Nanobody design against a STAS domain-containing protein

Target sequence: MYMAMNERMVNGVMVIELSGKFLNDPQVSDFVDRFSDLKESGAYKVVTDLGGVNYISSAGVGALVGGAKSLREDSGDLKLANLSERTENVLISRLGSVFNIFHTVDEAVNSF

Starting nanobody, numbered sequentially rather than by an antibody scheme: EVQLVESGGGLVQAGGSLRLSCVASGITISSKVLAWYRQPPGNERDWVATIADDILIYADSVKGRFTVSRDNAKNTLYLQMNSLEPEDTATYYCWDWGHPIWGQGTLVTVSS

This is the structural model for those sequences.
């Protein structure tokens, strides 16, 4: 196992906790595969808790962009929560306001 | 039925170029979030590039050498690979974030 990825449902929203480094394969590959399962099961409202992630690679950014855009096509979203200042700065500097970003998981869940 | 079929792989010498094709059926790629991934022999699947609307993101290892493009008339996604290196040897997959099912891929072998 290359990445710890923990999931829970909170008020109809899938919360995915990522820990370790979201910057190297296979961690991104595992996320991509899990996203496939979530889409198949109809889970279109997703919050990614990045509190355990202190760095995100271009591969991780690409997966998050892909997931967010894909879920929006199904009237959902992939929202980001609990980001470090460093990780948030990376995402904003590369992509501007592509993501819906929240300080806490609860804020992200309640935004649906 | 949604289907993505990769082709254009083969054996190429280091420094060479190759263009991969991904022909889509069952979807229209013009508005989709698509990606290229590759799996080196005996290793995990690595991210190569993501295309989402006007957003293009490349892995650092391929930036400046690989280019993603679409041909909407042919419903085809392309990966132009230049200045190929032995480390680019892999089976290449196109990936639709809206219908996330892996195909068979197309093998690229870069000889030194």
């Amino acid at each position: 196992m290359y990445m710890a990825m923990n999931e829970r449902m909170v008020n109809g929203v899938m919360v995915i906790e990522l820990s370790g480094k979201f910057l190297n394969d296979p961690q991104v590959s595992d996320f991509v595969d899990r996203f496939s399962d979530l889409k198949e099961s109809g889970a279109y409202k997703v919050v990614t808790d990045l509190g355990g992630v202190n760095y995100i690679s271009s591969a991780g950014v690409g997966a998050l962009v892909g997931g967010a855009k894909s879920l929006r096509e199904d009237s959902g979203d992939l929202k980001l929560a609990n980001l470090s200042e460093r990780t948030e700065n990376v995402l904003i500097s590369r992509l501007g306001s592509v993501f819906n970003i929240f300080h806490t998981v609860d804020e992200a869940v309640n935004s649906f | 039925e949604v289907q993505l079929v990769e082709s254009g792989g083969g054996l190429v010498q280091a420094g060479g170029s190759l263009r991969l094709s991904c022909v889509a059926s069952g979807i229209t790629i013009s508005s989709k979030v698509l990606a290229w991934y590759r799996q080196p022999p005996g290793n995990e699947r690595d991210w190569v590039a993501t295309i989402a609307d006007d957003i293009l993101i490349y892995a650092d290892s391929v930036k400046g050498r690989f280019t993603v493009s679409r041909d909407n008339a042919k419903n085809t996604l392309y990966l132009q690979m230049n200045s190929l290196e032995p480390e680019d040897t892999a089976t290449y997959y196109c990936w639709d974030w809206g219908h996330p099912i892996w195909g068979q891929g197309t093998l690229v072998t870069v000889s030194s």

All structures and changes in binding were computed predictions, not laboratory measurements.

1. The first candidate carried Gly98Lys in the nanobody's CDR3, where glycine had lightly touched the target's helical residues Lys39 and Ser70. Predicted affinity was far lower than for the starting sequence, which remained the parent. No reliable binding pose emerged, but a long side chain may have lacked room here.

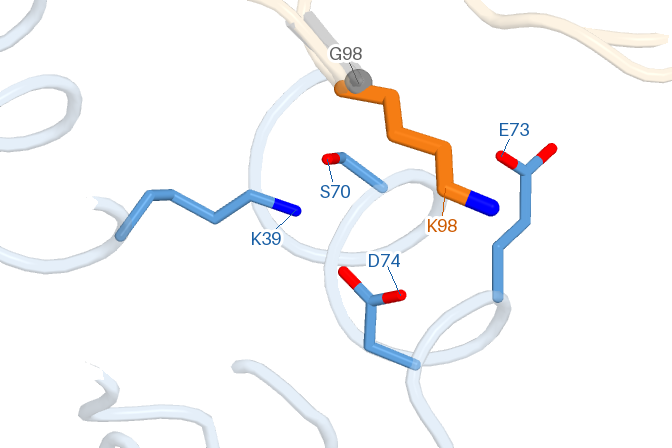
Gly98Lys, with the old residue in gray, the new one in orange and target Lys39, Ser70, Glu73 and Asp74 in blue. Each close-up shows one of several predicted models, with close polar atoms joined by dashes; the text follows the consensus of the predictions, so the two can differ.

2. Gly98Asp put a negative charge at the same site, near target Lys39 and Ser70. The modelled interaction became much weaker, and the nanobody's placement was uncertain. With both charges disfavored, simple attraction to the target's lysine seemed not to govern this position.

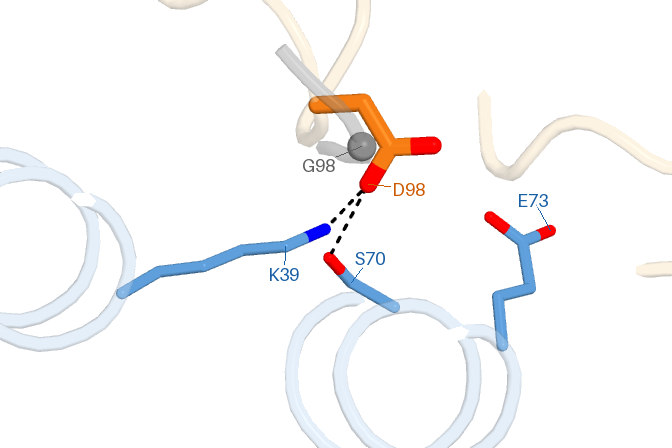
Gly98Asp beside target Lys39, Ser70 and Glu73.

3. Gly98Leu offered target Lys39 and Ser70 an uncharged, hydrophobic neighbor instead of glycine. It was predicted to weaken binding greatly and gave no dependable contacts. Charge alone therefore could not explain the losses, which suggested crowding or a disturbed loop shape.

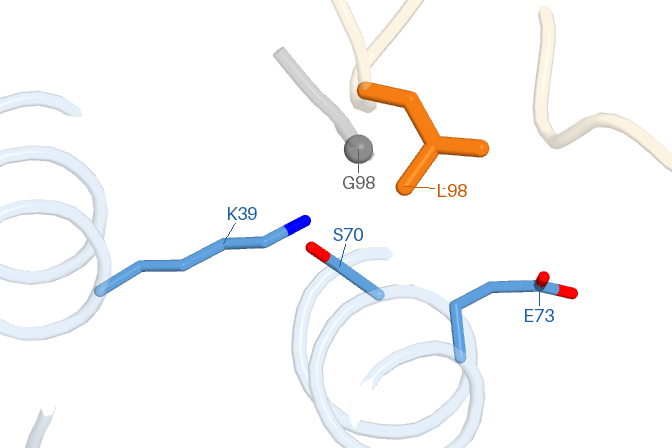
Gly98Leu with target Lys39, Ser70 and Glu73.

4. This candidate combined Ile57Asp in CDR2 with Trp97Phe in CDR3. The isoleucine had grazed target Ser58, Val61, Gly62, Val65, Arg94 and Leu95. The tryptophan had rested against target Val32, Phe35, Ala63, Gly66 and Gly67, with a backbone hydrogen bond to Ser70. Predicted affinity fell sharply, leaving no credible pose. Either the charge beside a largely nonpolar patch or the smaller ring could have been responsible.

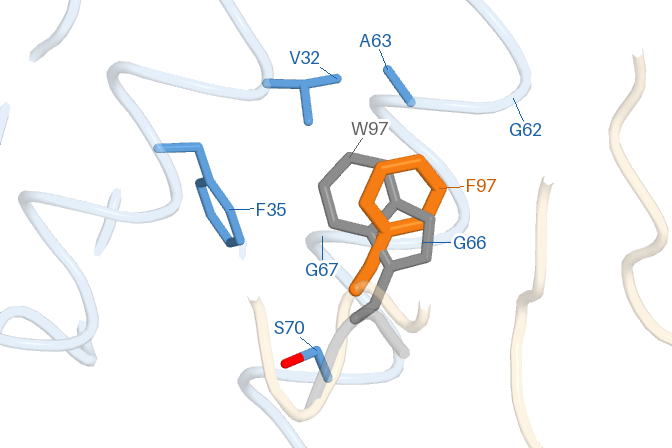
Trp97Phe among target Val32, Phe35, Ala63, Gly66, Gly67 and Ser70.

5. Trp97Arg alone replaced the ring that had covered target Val32, Phe35, Ala63, Gly66 and Gly67. The change was expected to reduce affinity severely, and the complex could not be modelled with confidence. Glycines and alanines leave shallow hollows on a helix, which a broad indole ring probably filled better than a flexible, charged chain.

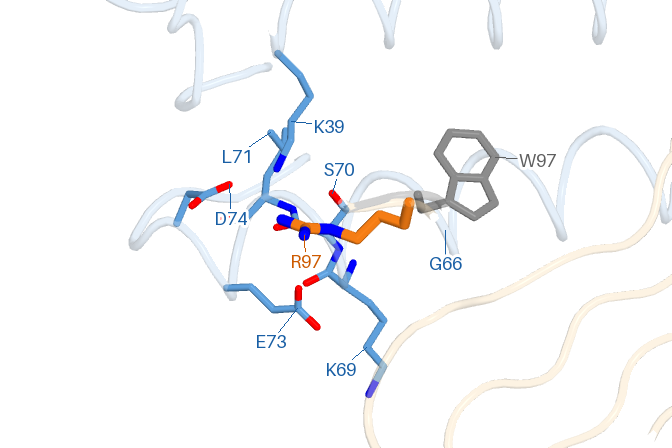
Trp97Arg laid onto the parent's pose, near target Lys39, Gly66, Lys69, Ser70 and Glu73.

6. Pro100Gln changed a CDR3 residue that had met target Ser36 through both packing and a backbone hydrogen bond. Modelled binding was far weaker than for the parent sequence. No trustworthy pose remained; proline restricts the backbone and may have held the loop in shape for those contacts.

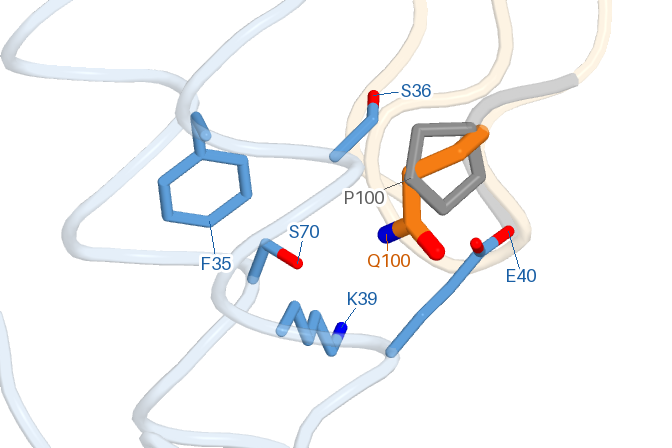
Pro100Gln with target Phe35, Ser36, Lys39, Glu40 and Ser70.

7. Tyr58Arg in CDR2 was paired with Gly98Phe. The tyrosine had only brushed target Ser58, as the glycine had Lys39 and Ser70. Predicted affinity was lower, and the new contacts were uncertain. Bulk at nanobody position 98 was again a plausible cause, though its effect could not be separated from the arginine's.

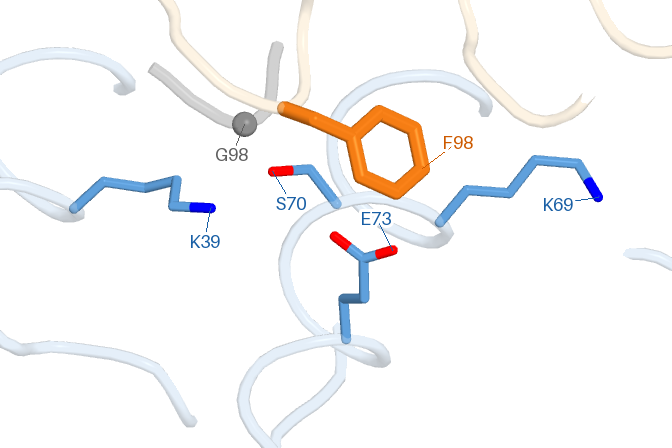
Gly98Phe beside target Lys39, Lys69, Ser70 and Glu73.

8. Thr50Val exchanged a hydroxyl for a methyl group in CDR2, at a point of slight contact with target Gly62. The modelled interaction weakened greatly, with no well-defined pose. That faint contact did not explain so large a loss, although the hydroxyl might have supported the nanobody's own structure.

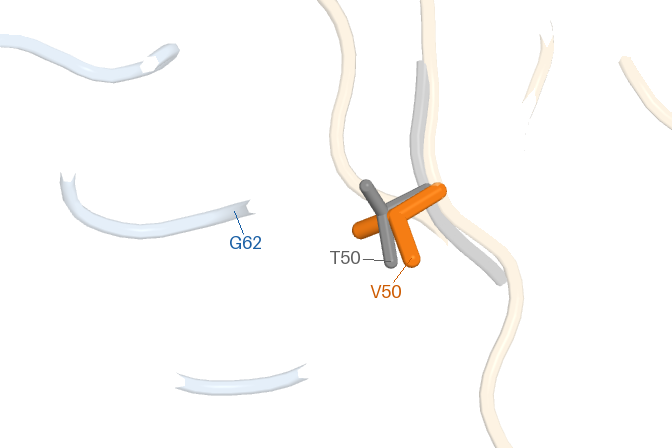
Thr50Val superimposed on the parent's pose, next to target Gly62.

9. Lys32Arg and Val33Lys were made together in CDR1. The original lysine had formed a salt bridge with target Glu73, and the valine had lain against target Gly66 and Lys69. The pair was predicted to weaken binding substantially. No convincing complex formed, perhaps because the new lysine faced the target's positive Lys69, but neither change was tested alone.

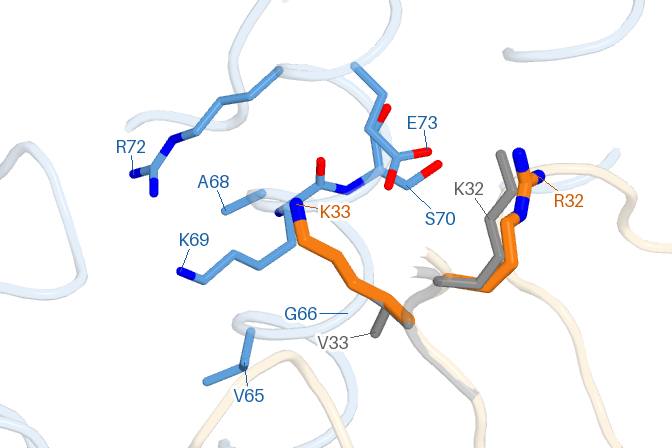
Val33Lys and Lys32Arg laid onto the parent's pose, with target Gly66, Lys69, Arg72 and Glu73.

10. Pro100Ser placed a small polar residue where proline had contacted target Ser36. Predicted affinity was again much lower, and the pose was unreliable. Since both serine and glutamine fared poorly, loss of the proline ring seemed more important than the size of its replacement.

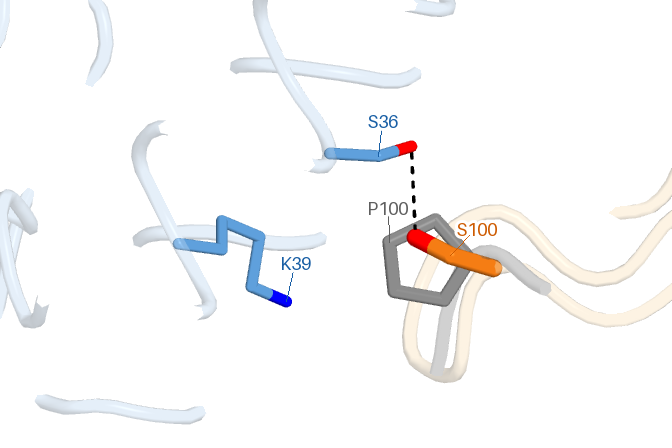
Pro100Ser near target Ser36 and Lys39.

11. Lys32Arg was next combined with Trp97Thr, altering both the salt-bridge partner of target Glu73 and the ring spanning the patch around target Phe35 and Gly66. A large reduction in affinity was predicted, without interpretable contacts. Threonine was probably too small to cover that patch, though the arginine may also have contributed.

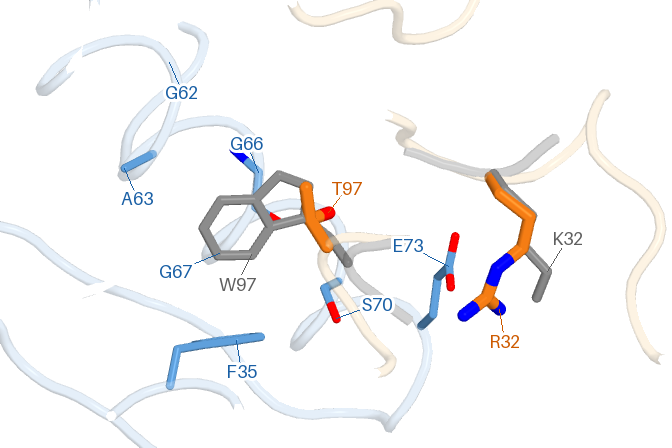
Trp97Thr and Lys32Arg overlaid on the parent's pose, with target Phe35, Ala63, Gly66, Gly67 and Glu73.

12. Trp97Gln substituted a neutral amide for the indole that had packed against target Val32, Phe35 and the nearby glycines. The modelled interaction was far weaker, and the nanobody had no secure placement. Every candidate lacking this tryptophan had lost heavily, consistent with a need for its large, flat surface.

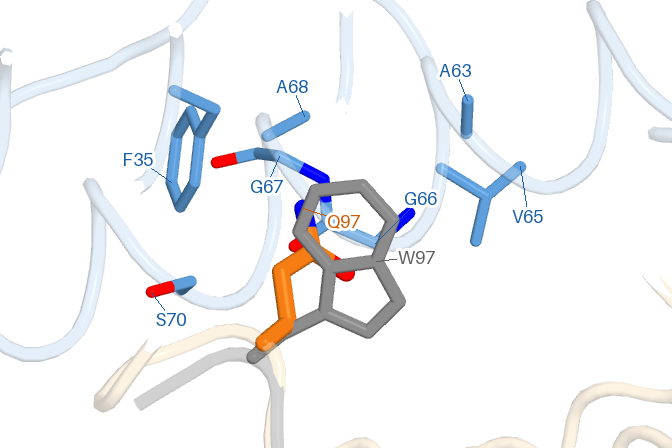
Trp97Gln placed on the parent's pose, among target Phe35, Ala63, Gly66, Gly67 and Ser70.

13. Gly98Trp introduced the largest side chain where glycine had skimmed target Lys39 and Ser70. It was expected to reduce affinity markedly. The binding geometry was unresolved, but the result fitted the idea of limited space beside these target residues.

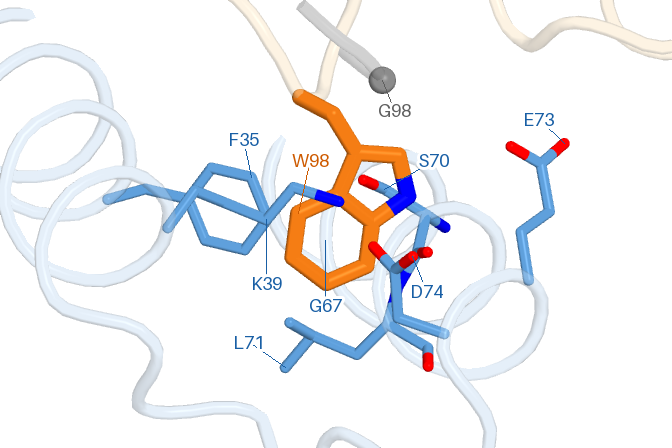
Gly98Trp laid onto the parent's pose, near target Phe35, Lys39, Ser70, Leu71 and Glu73.

14. Gly98Ser added a short, hydroxyl-bearing side chain at that same light contact with target Lys39 and Ser70. Predicted affinity was higher, and this candidate became the parent sequence. The serine made a backbone hydrogen bond to target Lys39 and a hydrogen bond to target Glu73. It was apparently small enough to fit while donating a hydrogen bond to the carboxylate, something a negatively charged aspartate could not do.

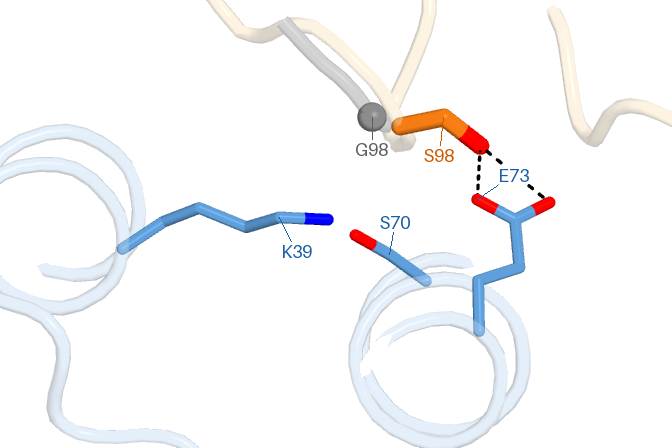
Gly98Ser with target Lys39, Ser70 and Glu73.

15. Ile57Leu shifted the branch point of a CDR2 side chain that, in the new parent, packed against target Ser58. The modelled interaction got stronger, and the change was kept alongside Gly98Ser. Leucine made only glancing contacts with target Ser58, Val61, Gly62 and Arg94, so the contacts did not account for the gain.

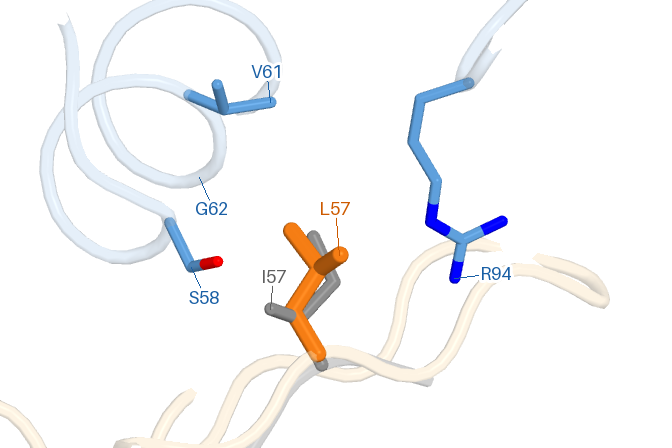
Ile57Leu beside target Ser58, Val61, Gly62 and Arg94.

16. Trp95Pro removed a CDR3 ring that had leaned on target Val32. Predicted affinity dropped far below that of the parent sequence, and the change was discarded. No reliable pose was found. Proline may have both sacrificed hydrophobic contact and distorted the backbone leading into the loop.

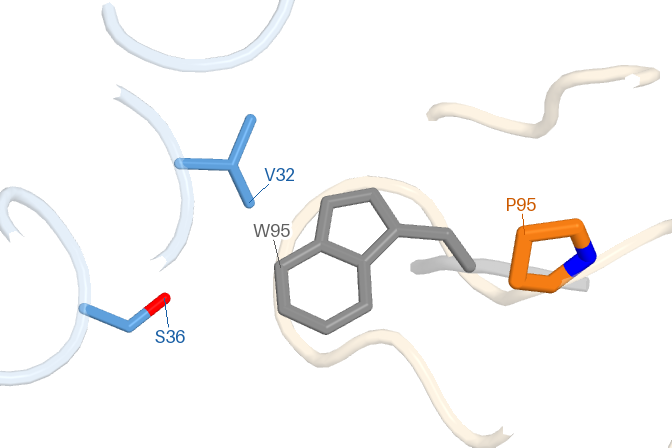
Trp95Pro near target Val32 and Ser36.

17. Ala52Val and Tyr58Trp enlarged two CDR2 residues that had scarcely reached target Val65 and Ser58, respectively. Together they were expected to enhance affinity, and both entered the parent sequence. The valine packed against target Val65 and Lys69, while the tryptophan still only brushed Ser58. Nanobody Thr50 and Leu57 also settled against target Gly62 and Val61, respectively. Closer packing along this helix was the likely benefit, though neither change could be credited alone.

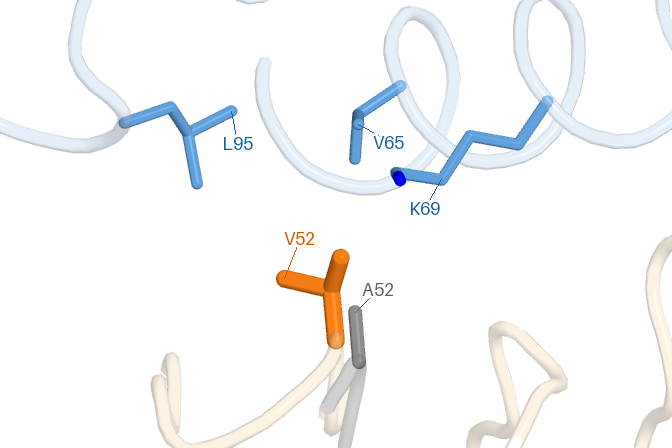
Ala52Val with target Val65, Lys69 and Leu95.

18. Lys32Tyr replaced the CDR1 lysine that had paired with target Glu73. The modelled interaction became much weaker, so the parent sequence was retained. Tyrosine made only marginal contact with the glutamate, suggesting that a neutral aromatic ring could not make up for the lost salt bridge.

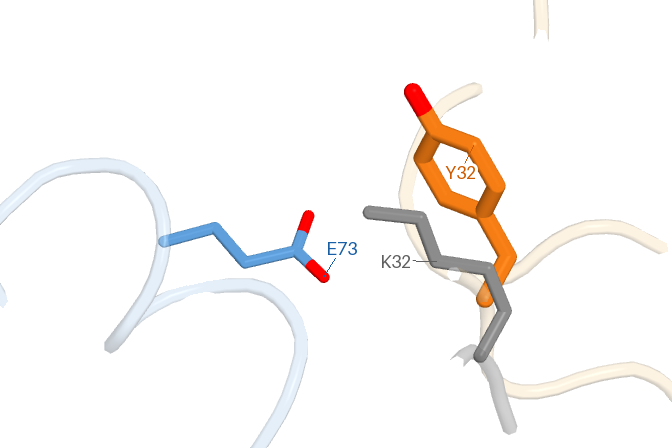
Lys32Tyr beside target Glu73.

19. Asp53Gln neutralized and lengthened the CDR2 residue that had formed a salt bridge with target Lys69. It was predicted to weaken binding greatly and was not carried forward. Glutamine hardly engaged the lysine, which implied that a polar group without the complementary charge was insufficient.

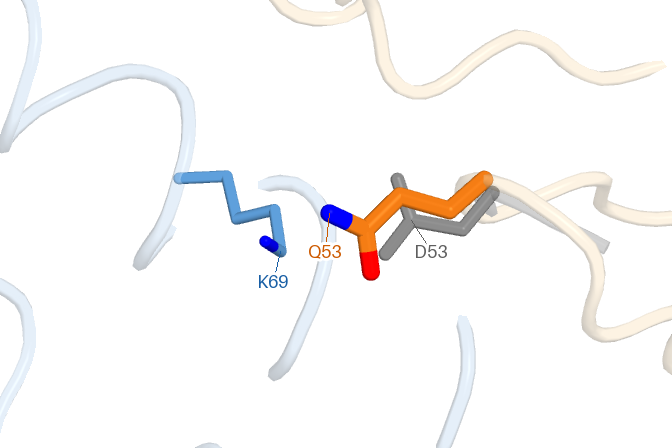
Asp53Gln beside target Lys69.

The best design was candidate 17, carrying Ala52Val, Ile57Leu, Tyr58Trp and Gly98Ser. Its predicted affinity was far higher than that of the starting nanobody, and its interface was modelled with moderate confidence.

Final sequence: EVQLVESGGGLVQAGGSLRLSCVASGITISSKVLAWYRQPPGNERDWVATIVDDILLWADSVKGRFTVSRDNAKNTLYLQMNSLEPEDTATYYCWDWSHPIWGQGTLVTVSS

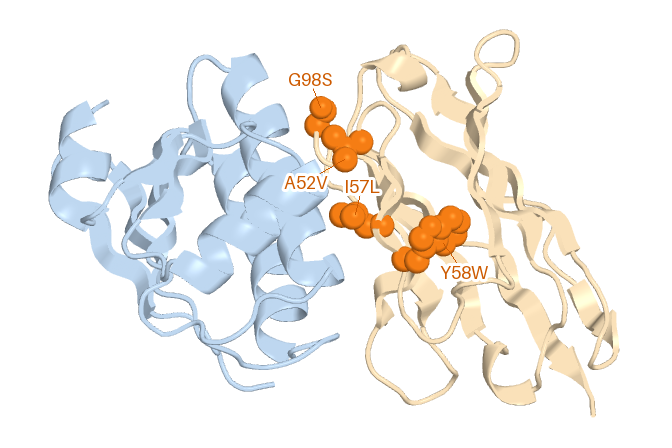
The whole final complex, with the target in pale blue, the nanobody in pale orange and the side chains that differ from the start as orange spheres.

Overall, the predictions favored a binder that covered the target's helices with hydrophobic side chains and matched the nearby charges. In CDR3, this meant the broad ring of Trp97 over target Phe31, Val32, Phe35, Ala63, Gly66 and Gly67, with Trp95 on target Val32 and a rigid Pro100 against target Phe35, Ser36 and Lys39. Nanobody position 98 suited a small hydrogen-bond donor directed at target Glu73.

Elsewhere, the favored design had a positive Lys32 opposite target Glu73 and a negative Asp53 opposite target Lys69. Its aliphatic Val33, Val52, Ile55 and Leu57, together with Thr50, covered target Val61, Gly62, Val65, Gly66, Lys69 and Leu95. Framework residues also made contacts in the final model, although they were never varied: Trp47 with target Ser58 and Ala59, Arg45 with target Asp33, and Trp102 with target Val32 and Asp33.

The predictions argued against replacing the nanobody's Trp95, Trp97 or Pro100, neutralizing Lys32 or Asp53, exchanging Thr50 for valine, or placing a bulky or charged side chain at position 98.